The target is a phage integrase family protein from Flavobacteriaceae.

Target sequence: MPVVLSKAEVRTFLKAPIYLKHRLMLGMLYGCGLRSYELCALRLCDVDFDRQTVFVKKQKGKVDRYLPLGKHLARGLKKHIATESPRTFLFNSQVTDNGAPRPITTTGIQWVIKENRGKVNTHKTITAHCLRHTYATHLLEAGLNIISLKELLGHAFIETTLVYLHVANTGSSHKFSPLDTLFE

Starting minibinder sequence: MTKREQFRELLREGDPKAIKRFLAGVLTQGDDKDVQEFTDAYDKIYKSSKNPKEALEKLKEWA

Predicted complex (target, then binder):
Amino acid sequence: MPVVLSKAEVRTFLKAPIYLKHRLMLGMLYGCGLRSYELCALRLCDVDFDRQTVFVKKQKGKVDRYLPLGKHLARGLKKHIATESPRTFLFNSQVTDNGAPRPITTTGIQWVIKENRGKVNTHKTITAHCLRHTYATHLLEAGLNIISLKELLGHAFIETTLVYLHVANTGSSHKFSPLDTLFE
Amino acid sequence: MTKREQFRELLREGDPKAIKRFLAGVLTQGDDKDVQEFTDAYDKIYKSSKNPKEALEKLKEWA
Repeated sequence: MPVVLSKAEVRTFLKAPIYLKHRLMLGMLYGCGLRSYELCALRLCDVDFDRQTVFVKKQKGKVDRYLPLGKHLARGLKKHIATESPRTFLFNSQVTDNGAPRPITTTGIQWVIKENRGKVNTHKTITAHCLRHTYATHLLEAGLNIISLKELLGHAFIETTLVYLHVANTGSSHKFSPLDTLFE
Repeated sequence: MTKREQFRELLREGDPKAIKRFLAGVLTQGDDKDVQEFTDAYDKIYKSSKNPKEALEKLKEWA
């Protein structure tokens, strides 16, 4: 079975990076259940602070989805945007392509995790998959319906009618932001 | 051992946290066939059951 972090272990790990950008990268993986490549592709225009949502564009074999944006992540993201003024991608590498900004890479995410996982008192091997798995596990333990979790994780919708209902209820989905419950 | 066989063993042990941890693993690391199969069964049985004990027994029969 995949590794699962306790709420205490997640809390310690998400606070471990020195830089706000790195704390937010880890916070997005756990708090929104993103895959590494989804985080790399996330654009500034995909974050809607008024609706409290994050839009994740489909990749081959997956579907578009809206994710609840918790208040802790929203606060941090606003500070990050004000400080670093990203243009296209929410998170950019320090390495540029002839002066043009480049998004972070999955290797860069792995590096952030590796640099900080030793700061957590655990024998568990913390990875990006571990954070996404921990997100899913914590939501099921908190009582989220498994079909709702399937949708949050980007698996195909069963019917078109459910797409209508999902869009109509996007604002109410913010109650299932596990990062917010960590700091209650 | 297959995912269905693993699930059957977890159901026999009856630990709700281990069952949920396994299902989260299917959703985060499983292929689309496993995702469909396990989520459909779990959701249908959960919705048709009056309490967790009844749901567990129906899941054991499904597995």

None of these binders was made or assayed; every structure and outcome is computed.

The first mutant is R21G/A24T, in helix 2 of the binder. Arg21 lies against target Met1 and Val4 and hydrogen bonds to the backbone of Pro2, while Ala24 rests on target Ala136 and Thr137. With these mutations, the binder is predicted to rank far below the starting design, which remains the incumbent, the best design so far. No reliable bound structure emerges. Glycine may destabilize the helix, or threonine may crowd a close contact.

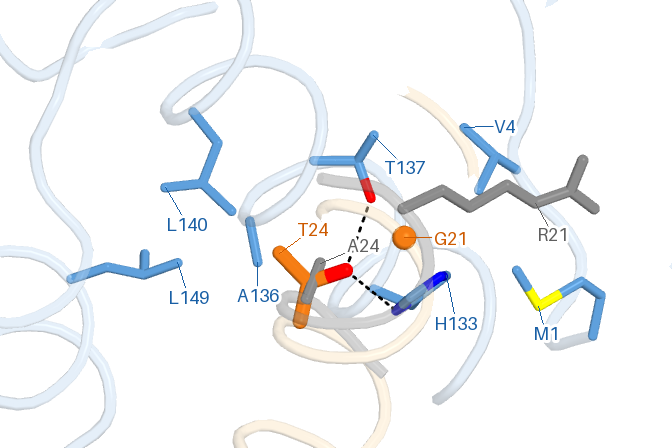
R21G and A24T near target Met1, Val4, Ala136 and Thr137, with old side chains gray, new ones orange and target residues blue. Each close-up shows one of several predicted models, with close polar atoms joined by dashes; the description keeps to bonds found in a majority of the models.

Next comes F22W/A24T/D40W. Binder Phe22 only grazes target Met1, Ala24 sits on target Ala136 and Thr137, and Asp40 has no regular partner. Modelling says the combination greatly weakens the interface, and the binder cannot be placed with confidence. The recurrence of A24T suggests that position 24 has little spare room, although either tryptophan could also be responsible.

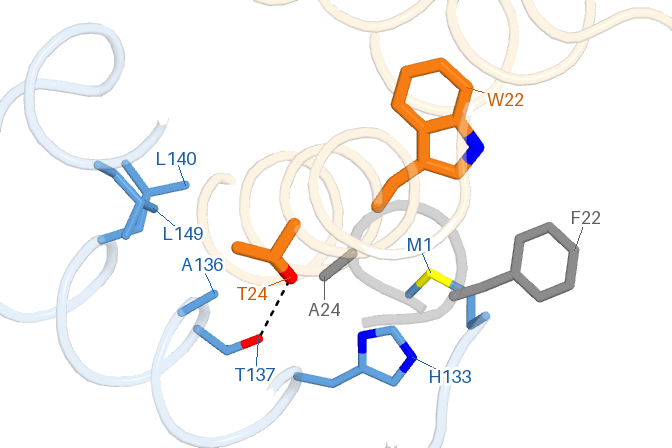
A24T and F22W beside target Met1, Ala136 and Thr137.

L23V/V35E/T39D spans helices 2 and 3. Binder Leu23 touches target Ile146, Val35 touches target Lys150 and His155, and Thr39 meets both Ile146 and Lys150. Against the incumbent, this mutant likely loses heavily on binding. It has no dependable docking arrangement. Acids might pair with Lys150, but burying them near Ile146 could cost more than the pairing repays, and valine offers less nonpolar surface than leucine.

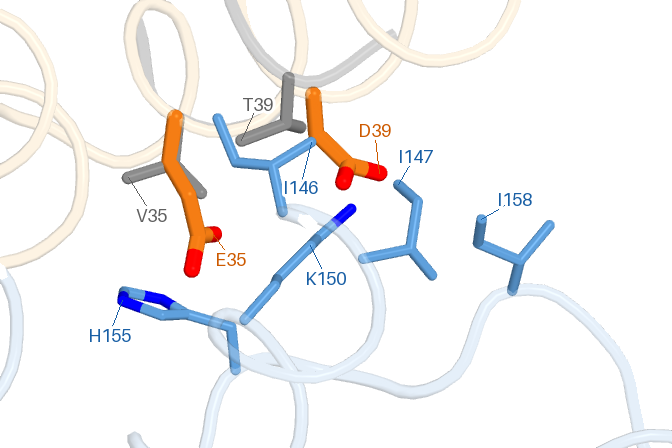
T39D and V35E overlaid on the earlier design's pose, near target Ile146, Lys150 and His155.

R21A removes the binder side chain that reaches target Met1, Pro2 and Val4. With this mutation alone, the binder is predicted to rank above the incumbent, and it takes that design's place. The backbones of binder Ala21 and Gly25 now hydrogen bond to target His133. Binder Thr28 gives up its own bond to His133, and Gln29 leaves target Pro2. A small, helix-favoring residue probably lets helix 2 settle against the histidine in a way that outweighs the lost contacts.

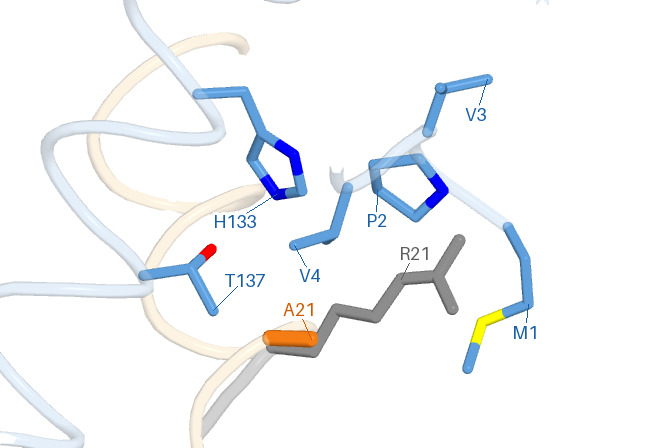
R21A with target Met1, Pro2, Val4 and His133.

T28Q, made on the R21A design, replaces a binder threonine that leans on target Arg132. The model says it severely weakens the interface, leaving no trustworthy binding geometry. Here a single mutation accounts for the result. Both residues are polar and uncharged, so the likely difficulty is shape, with the longer glutamine fitting poorly where compact threonine sat.

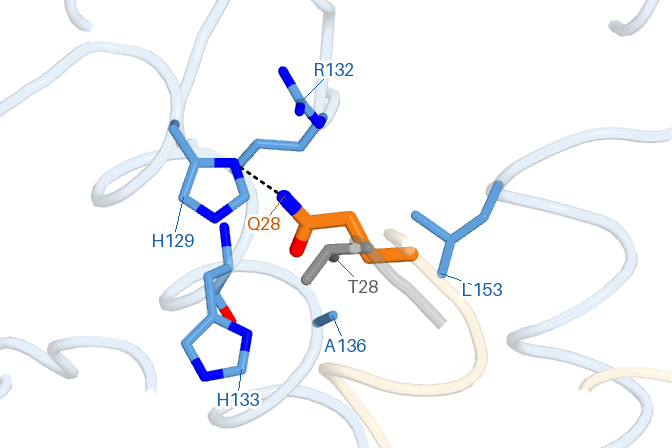
T28Q among target His129, Arg132, His133 and Leu153.

In G25L/L27D/Q36W/T39L, binder Leu27 starts out nestled among target Ile146, Leu149, Lys150 and Leu153, its backbone bonded to His155. Binder Gly25 bonds to target His133, Gln36 brushes target Lys150, and Thr39 touches target Ile146 and Lys150. Against the incumbent, the mutant likely loses on binding by a wide margin. The complex is no longer well defined. Placing a charge in the greasy site of Leu27 is a plausible cause, though the three enlargements may contribute.

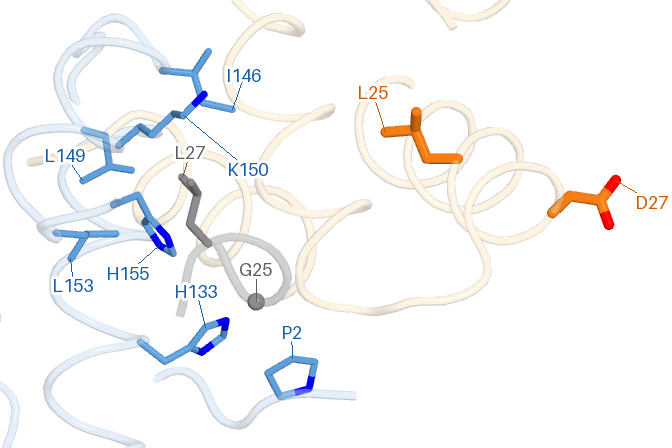
L27D and G25L superimposed on the earlier design's pose, with target His133, Ile146, Leu149 and Leu153.

K20I/A21R/T39K/K53D alters binder Lys20, which lies along target Leu140 and Glu141, and Ala21, which bonds to target His133. It also changes Thr39, beside target Ile146 and Lys150, and the noncontacting Lys53. With this set, the binder is expected to rank far below the incumbent. Its position on the target becomes uncertain. Restoring arginine presumably undoes the earlier gain, and a lysine at 39 may repel Lys150.

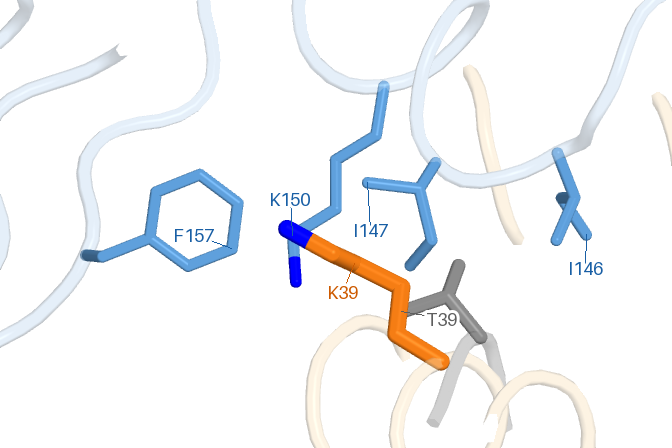
T39K mapped onto the earlier design's pose, near target Ile146, Ile147 and Lys150.

T28F/D43Y changes binder Thr28, next to target Arg132, and binder Asp43, which hydrogen bonds to target Asn145 and touches Ile147. Modelling indicates a much weaker interface, with no convincing bound arrangement. Phenylalanine may be too large for position 28, as glutamine seemed to be, while tyrosine may be unable to reproduce the aspartate's bond.

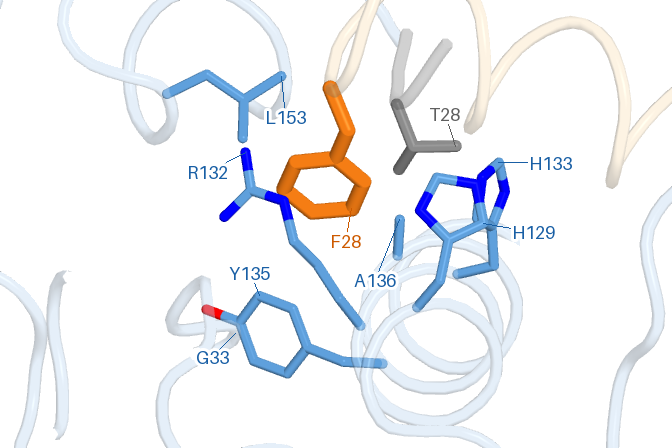
T28F near target Arg132, His133, Ala136 and Leu153.

A21M/T28Q/D43V replaces the binder residues that meet target His133, Arg132 and the Asn145–Ile147 pair, respectively. Against the incumbent, it likely loses badly on binding. No clear complex is obtained. Since T28Q was very damaging by itself, the result says little about the other two mutations.

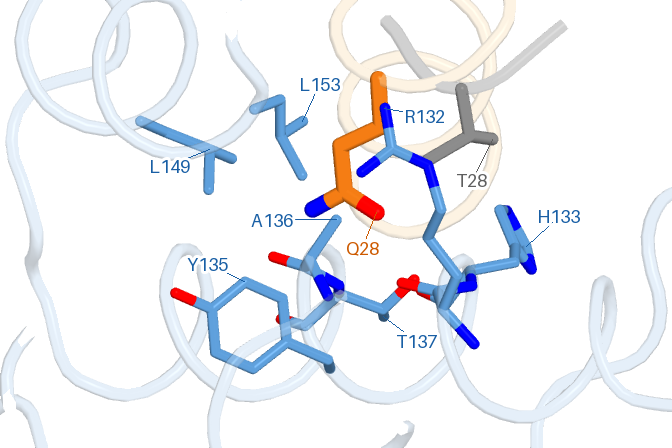
T28Q laid over the earlier design's pose, with target Arg132, His133 and Leu153.

In R12D/Q36D/T39A, binder Arg12 has no lasting target contact, Gln36 skims target Lys150, and Thr39 presses on target Ile146 and Lys150. With these mutations, the binder is predicted to rank above the incumbent, and all three are carried forward. Binder Asp36 and the unchanged Asp40 now form salt bridges with Lys150. Ala39 keeps only the Ile146 contact, Thr28 gains target Leu153, and Asp12 stays clear of the interface. The smaller residue at 39 may free the lysine to reach both acids, although no mutant separates these contributions.

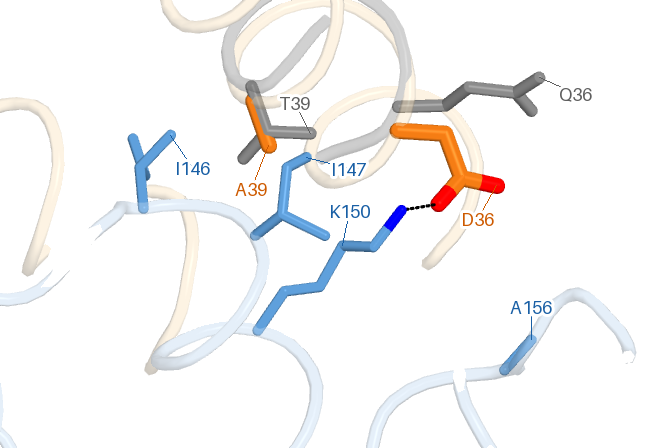
T39A and Q36D beside target Ile146, Ile147 and Lys150.

A24L/Q29F/A39V enlarges three binder residues. Ala24 faces target Ala136 and Thr137, Gln29 is back against target Pro2 in this incumbent, and Ala39 touches target Ile146. The model says the interface weakens sharply, and it cannot settle on a placement. The alanines probably mark points of close approach, where extra bulk would push the helices off the target.

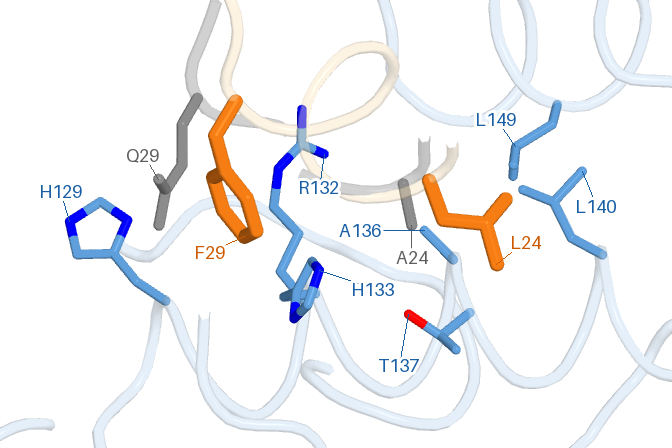
A24L and Q29F overlaid on the earlier design's pose, near target His129, His133, Ala136 and Thr137.

Of the binder residues changed in K3L/K20A/D31T/K58R, only Lys20 consistently touches the target, at Leu140 and Glu141. Against the incumbent, this mutant likely wins on binding, and it becomes the new incumbent. Ala20 makes just glancing contact with target Thr137, Leu140 and Glu141, and the other three remain outside the interface. These contacts do not explain the gain. Alanine may steady helix 2, or the remaining mutations may help the fold.

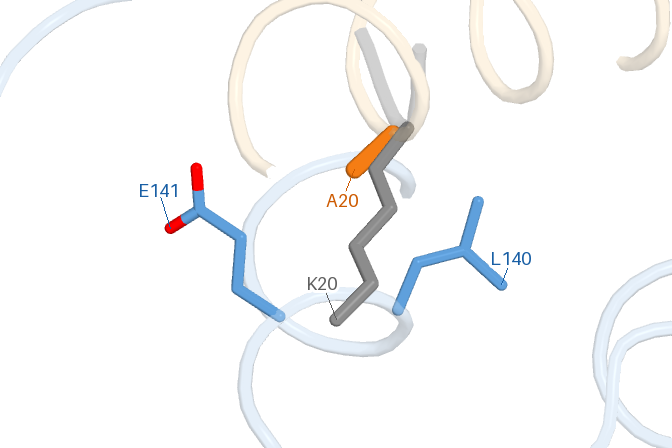
K20A opposite target Leu140 and Glu141.

G25P/L27I/D43K acts on binder Gly25, bonded to target His133; Leu27, seated among target Ile146, Leu149, Lys150 and Leu153; and Asp43, bonded to target Asn145. With these changes, the binder likely ranks far below the incumbent. The prediction offers no firm binding mode. Proline can disrupt a helix, isoleucine branches closer to the backbone than leucine, and lysine reverses a charge, so any of them could be at fault.

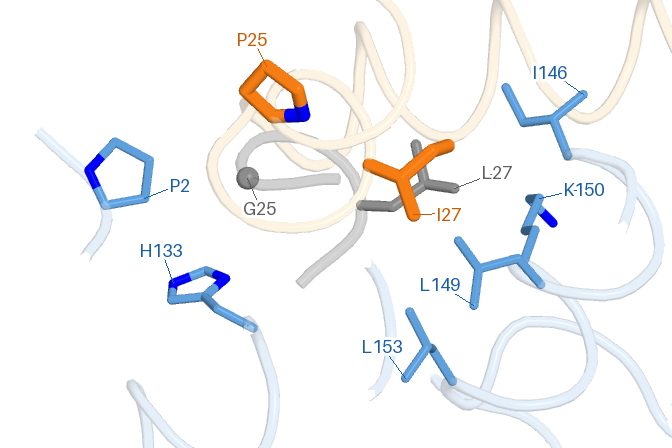
L27I and G25P with target His133, Ile146, Leu149 and Leu153.

L27Y/A39F puts aromatic rings at two binder positions that both touch target Ile146, with Leu27 also reaching target Leu149, Lys150, Leu153 and His155. Modelling says the pair drastically weakens the interface, and no credible docked structure remains. This patch, although largely nonpolar, probably cannot accommodate so much added volume.

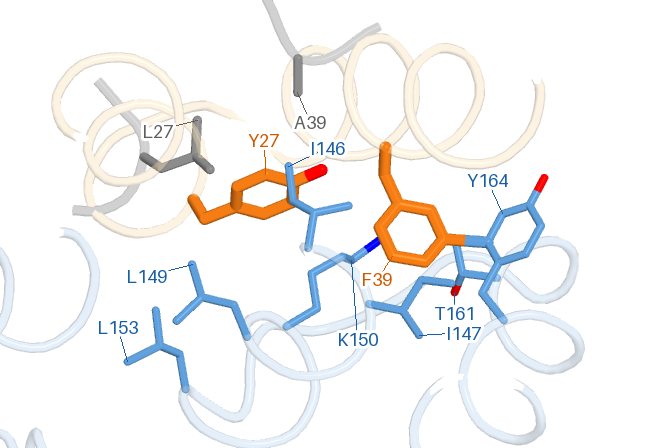
L27Y and A39F near target Ile146, Leu149, Lys150 and Leu153.

Y42L replaces a tyrosine in binder helix 3 that lies against target Ile146. Against the incumbent, it likely loses a great deal on binding. Leu42 still touches Ile146, but the neighboring binder Asp43 loses its hydrogen bond to target Asn145. The broad ring may hold this part of the helix in a position that leucine cannot maintain.

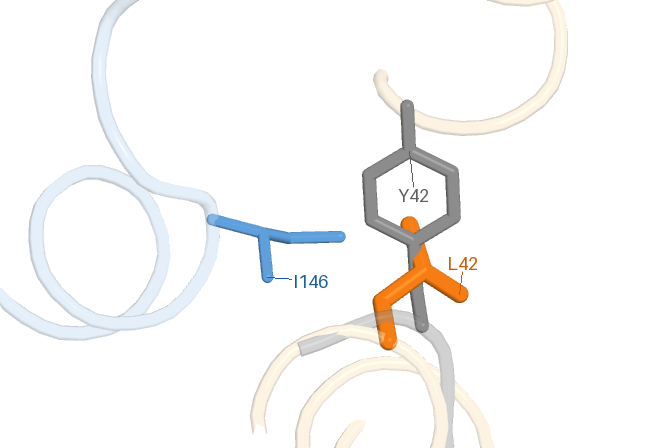
Y42L next to target Ile146.

Y46Q/K50R changes binder Tyr46 in helix 3 and Lys50 in the following loop, neither of which has a steady target partner. With this pair, the binder is predicted to rank above the incumbent, and both mutations are kept. The new residues also lie outside the interface, so direct contacts offer no explanation. An effect on the binder's own conformation is possible.

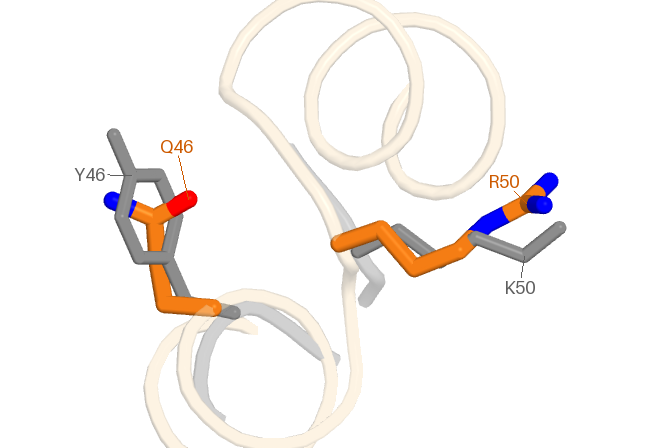
Y46Q and K50R, with no target residue close enough to draw.

In L10Q/K17H/L27S/Q29K, binder Leu10 touches target Met1 and Lys17 grazes target Glu141. Leu27 fills its usual site, though now without the bond to target His155, and Gln29 in this incumbent rests on and hydrogen bonds to target His129. The model says the mutations greatly weaken the interface, leaving the bound orientation unresolved. Small, polar serine probably leaves the leucine's site unfilled, and lysine may forfeit the His129 bond.

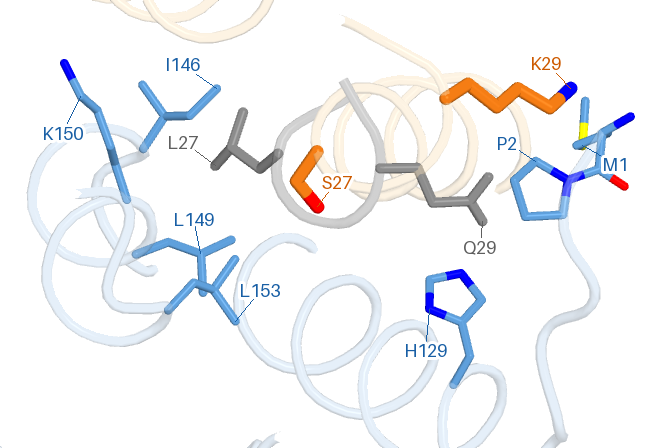
L27S and Q29K superimposed on the earlier design's pose, with target His129, Ile146, Leu149 and Leu153.

D43T replaces the binder aspartate that bonds to target Asn145 and touches Ile147. Against the incumbent, it likely loses on binding, though less severely than Y42L. Thr43 keeps the Ile147 contact but lacks the hydrogen bond, which suggests that the carboxylate's interaction with Asn145 matters beyond simple packing.

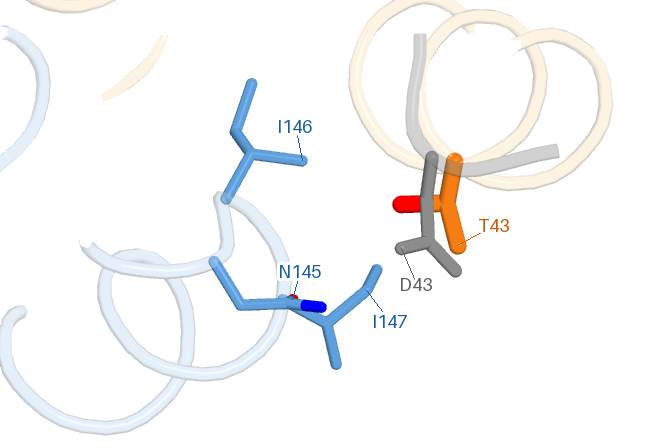
D43T beside target Asn145, Ile146 and Ile147.

The best design overall is therefore the incumbent established by Y46Q/K50R. It carries K3L/R12D/K20A/R21A/D31T/Q36D/T39A/Y46Q/K50R/K58R, has a confidently modelled interface, and is predicted to rank far above the starting binder.

Final sequence: MTLREQFRELLDEGDPKAIAAFLAGVLTQGTDKDVDEFADAYDKIQKSSRNPKEALERLKEWA

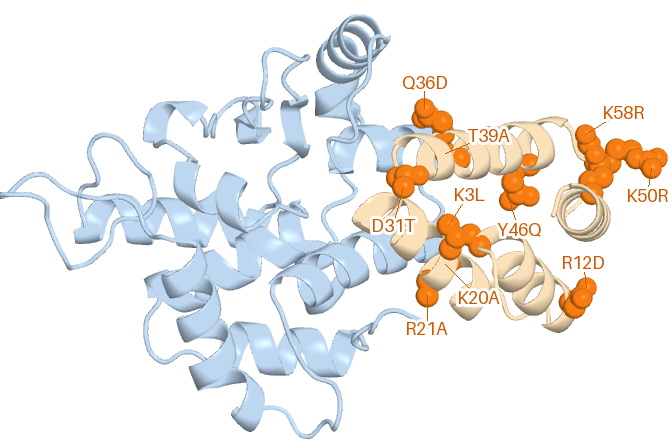
The final complex, with the target pale blue, the binder pale orange and side chains that differ from the start as orange spheres.

The predictions favor a binder whose helix 2 presents small residues to the target. Binder Ala21 and Gly25 offer their backbones to target His133, and Ala24 fits against target Ala136 and Thr137. Further along, binder Leu27 occupies the site formed by target Ile146, Leu149, Lys150 and Leu153, compact Thr28 meets target Arg132 and Leu153, and polar Gln29 bonds to target His129. From helix 1, Leu10 adds a nonpolar contact with target Met1.

They also favor surrounding target Ile146 with binder Leu23, a small Ala39 and an aromatic Tyr42, while Val35 lies against target Lys150 and His155. Acidic side chains suit binder positions 36 and 43, where they engage target Lys150 and Asn145.

The clearest things to avoid, each shown by a single mutation, are arginine in place of alanine at 21, glutamine at 28, leucine at 42 and threonine at 43. The predictions also disfavor enlarging positions 24 or 25, replacing Leu27, and putting charged or larger nonpolar residues at 39, although those cautions rest on mutants with several changes at once.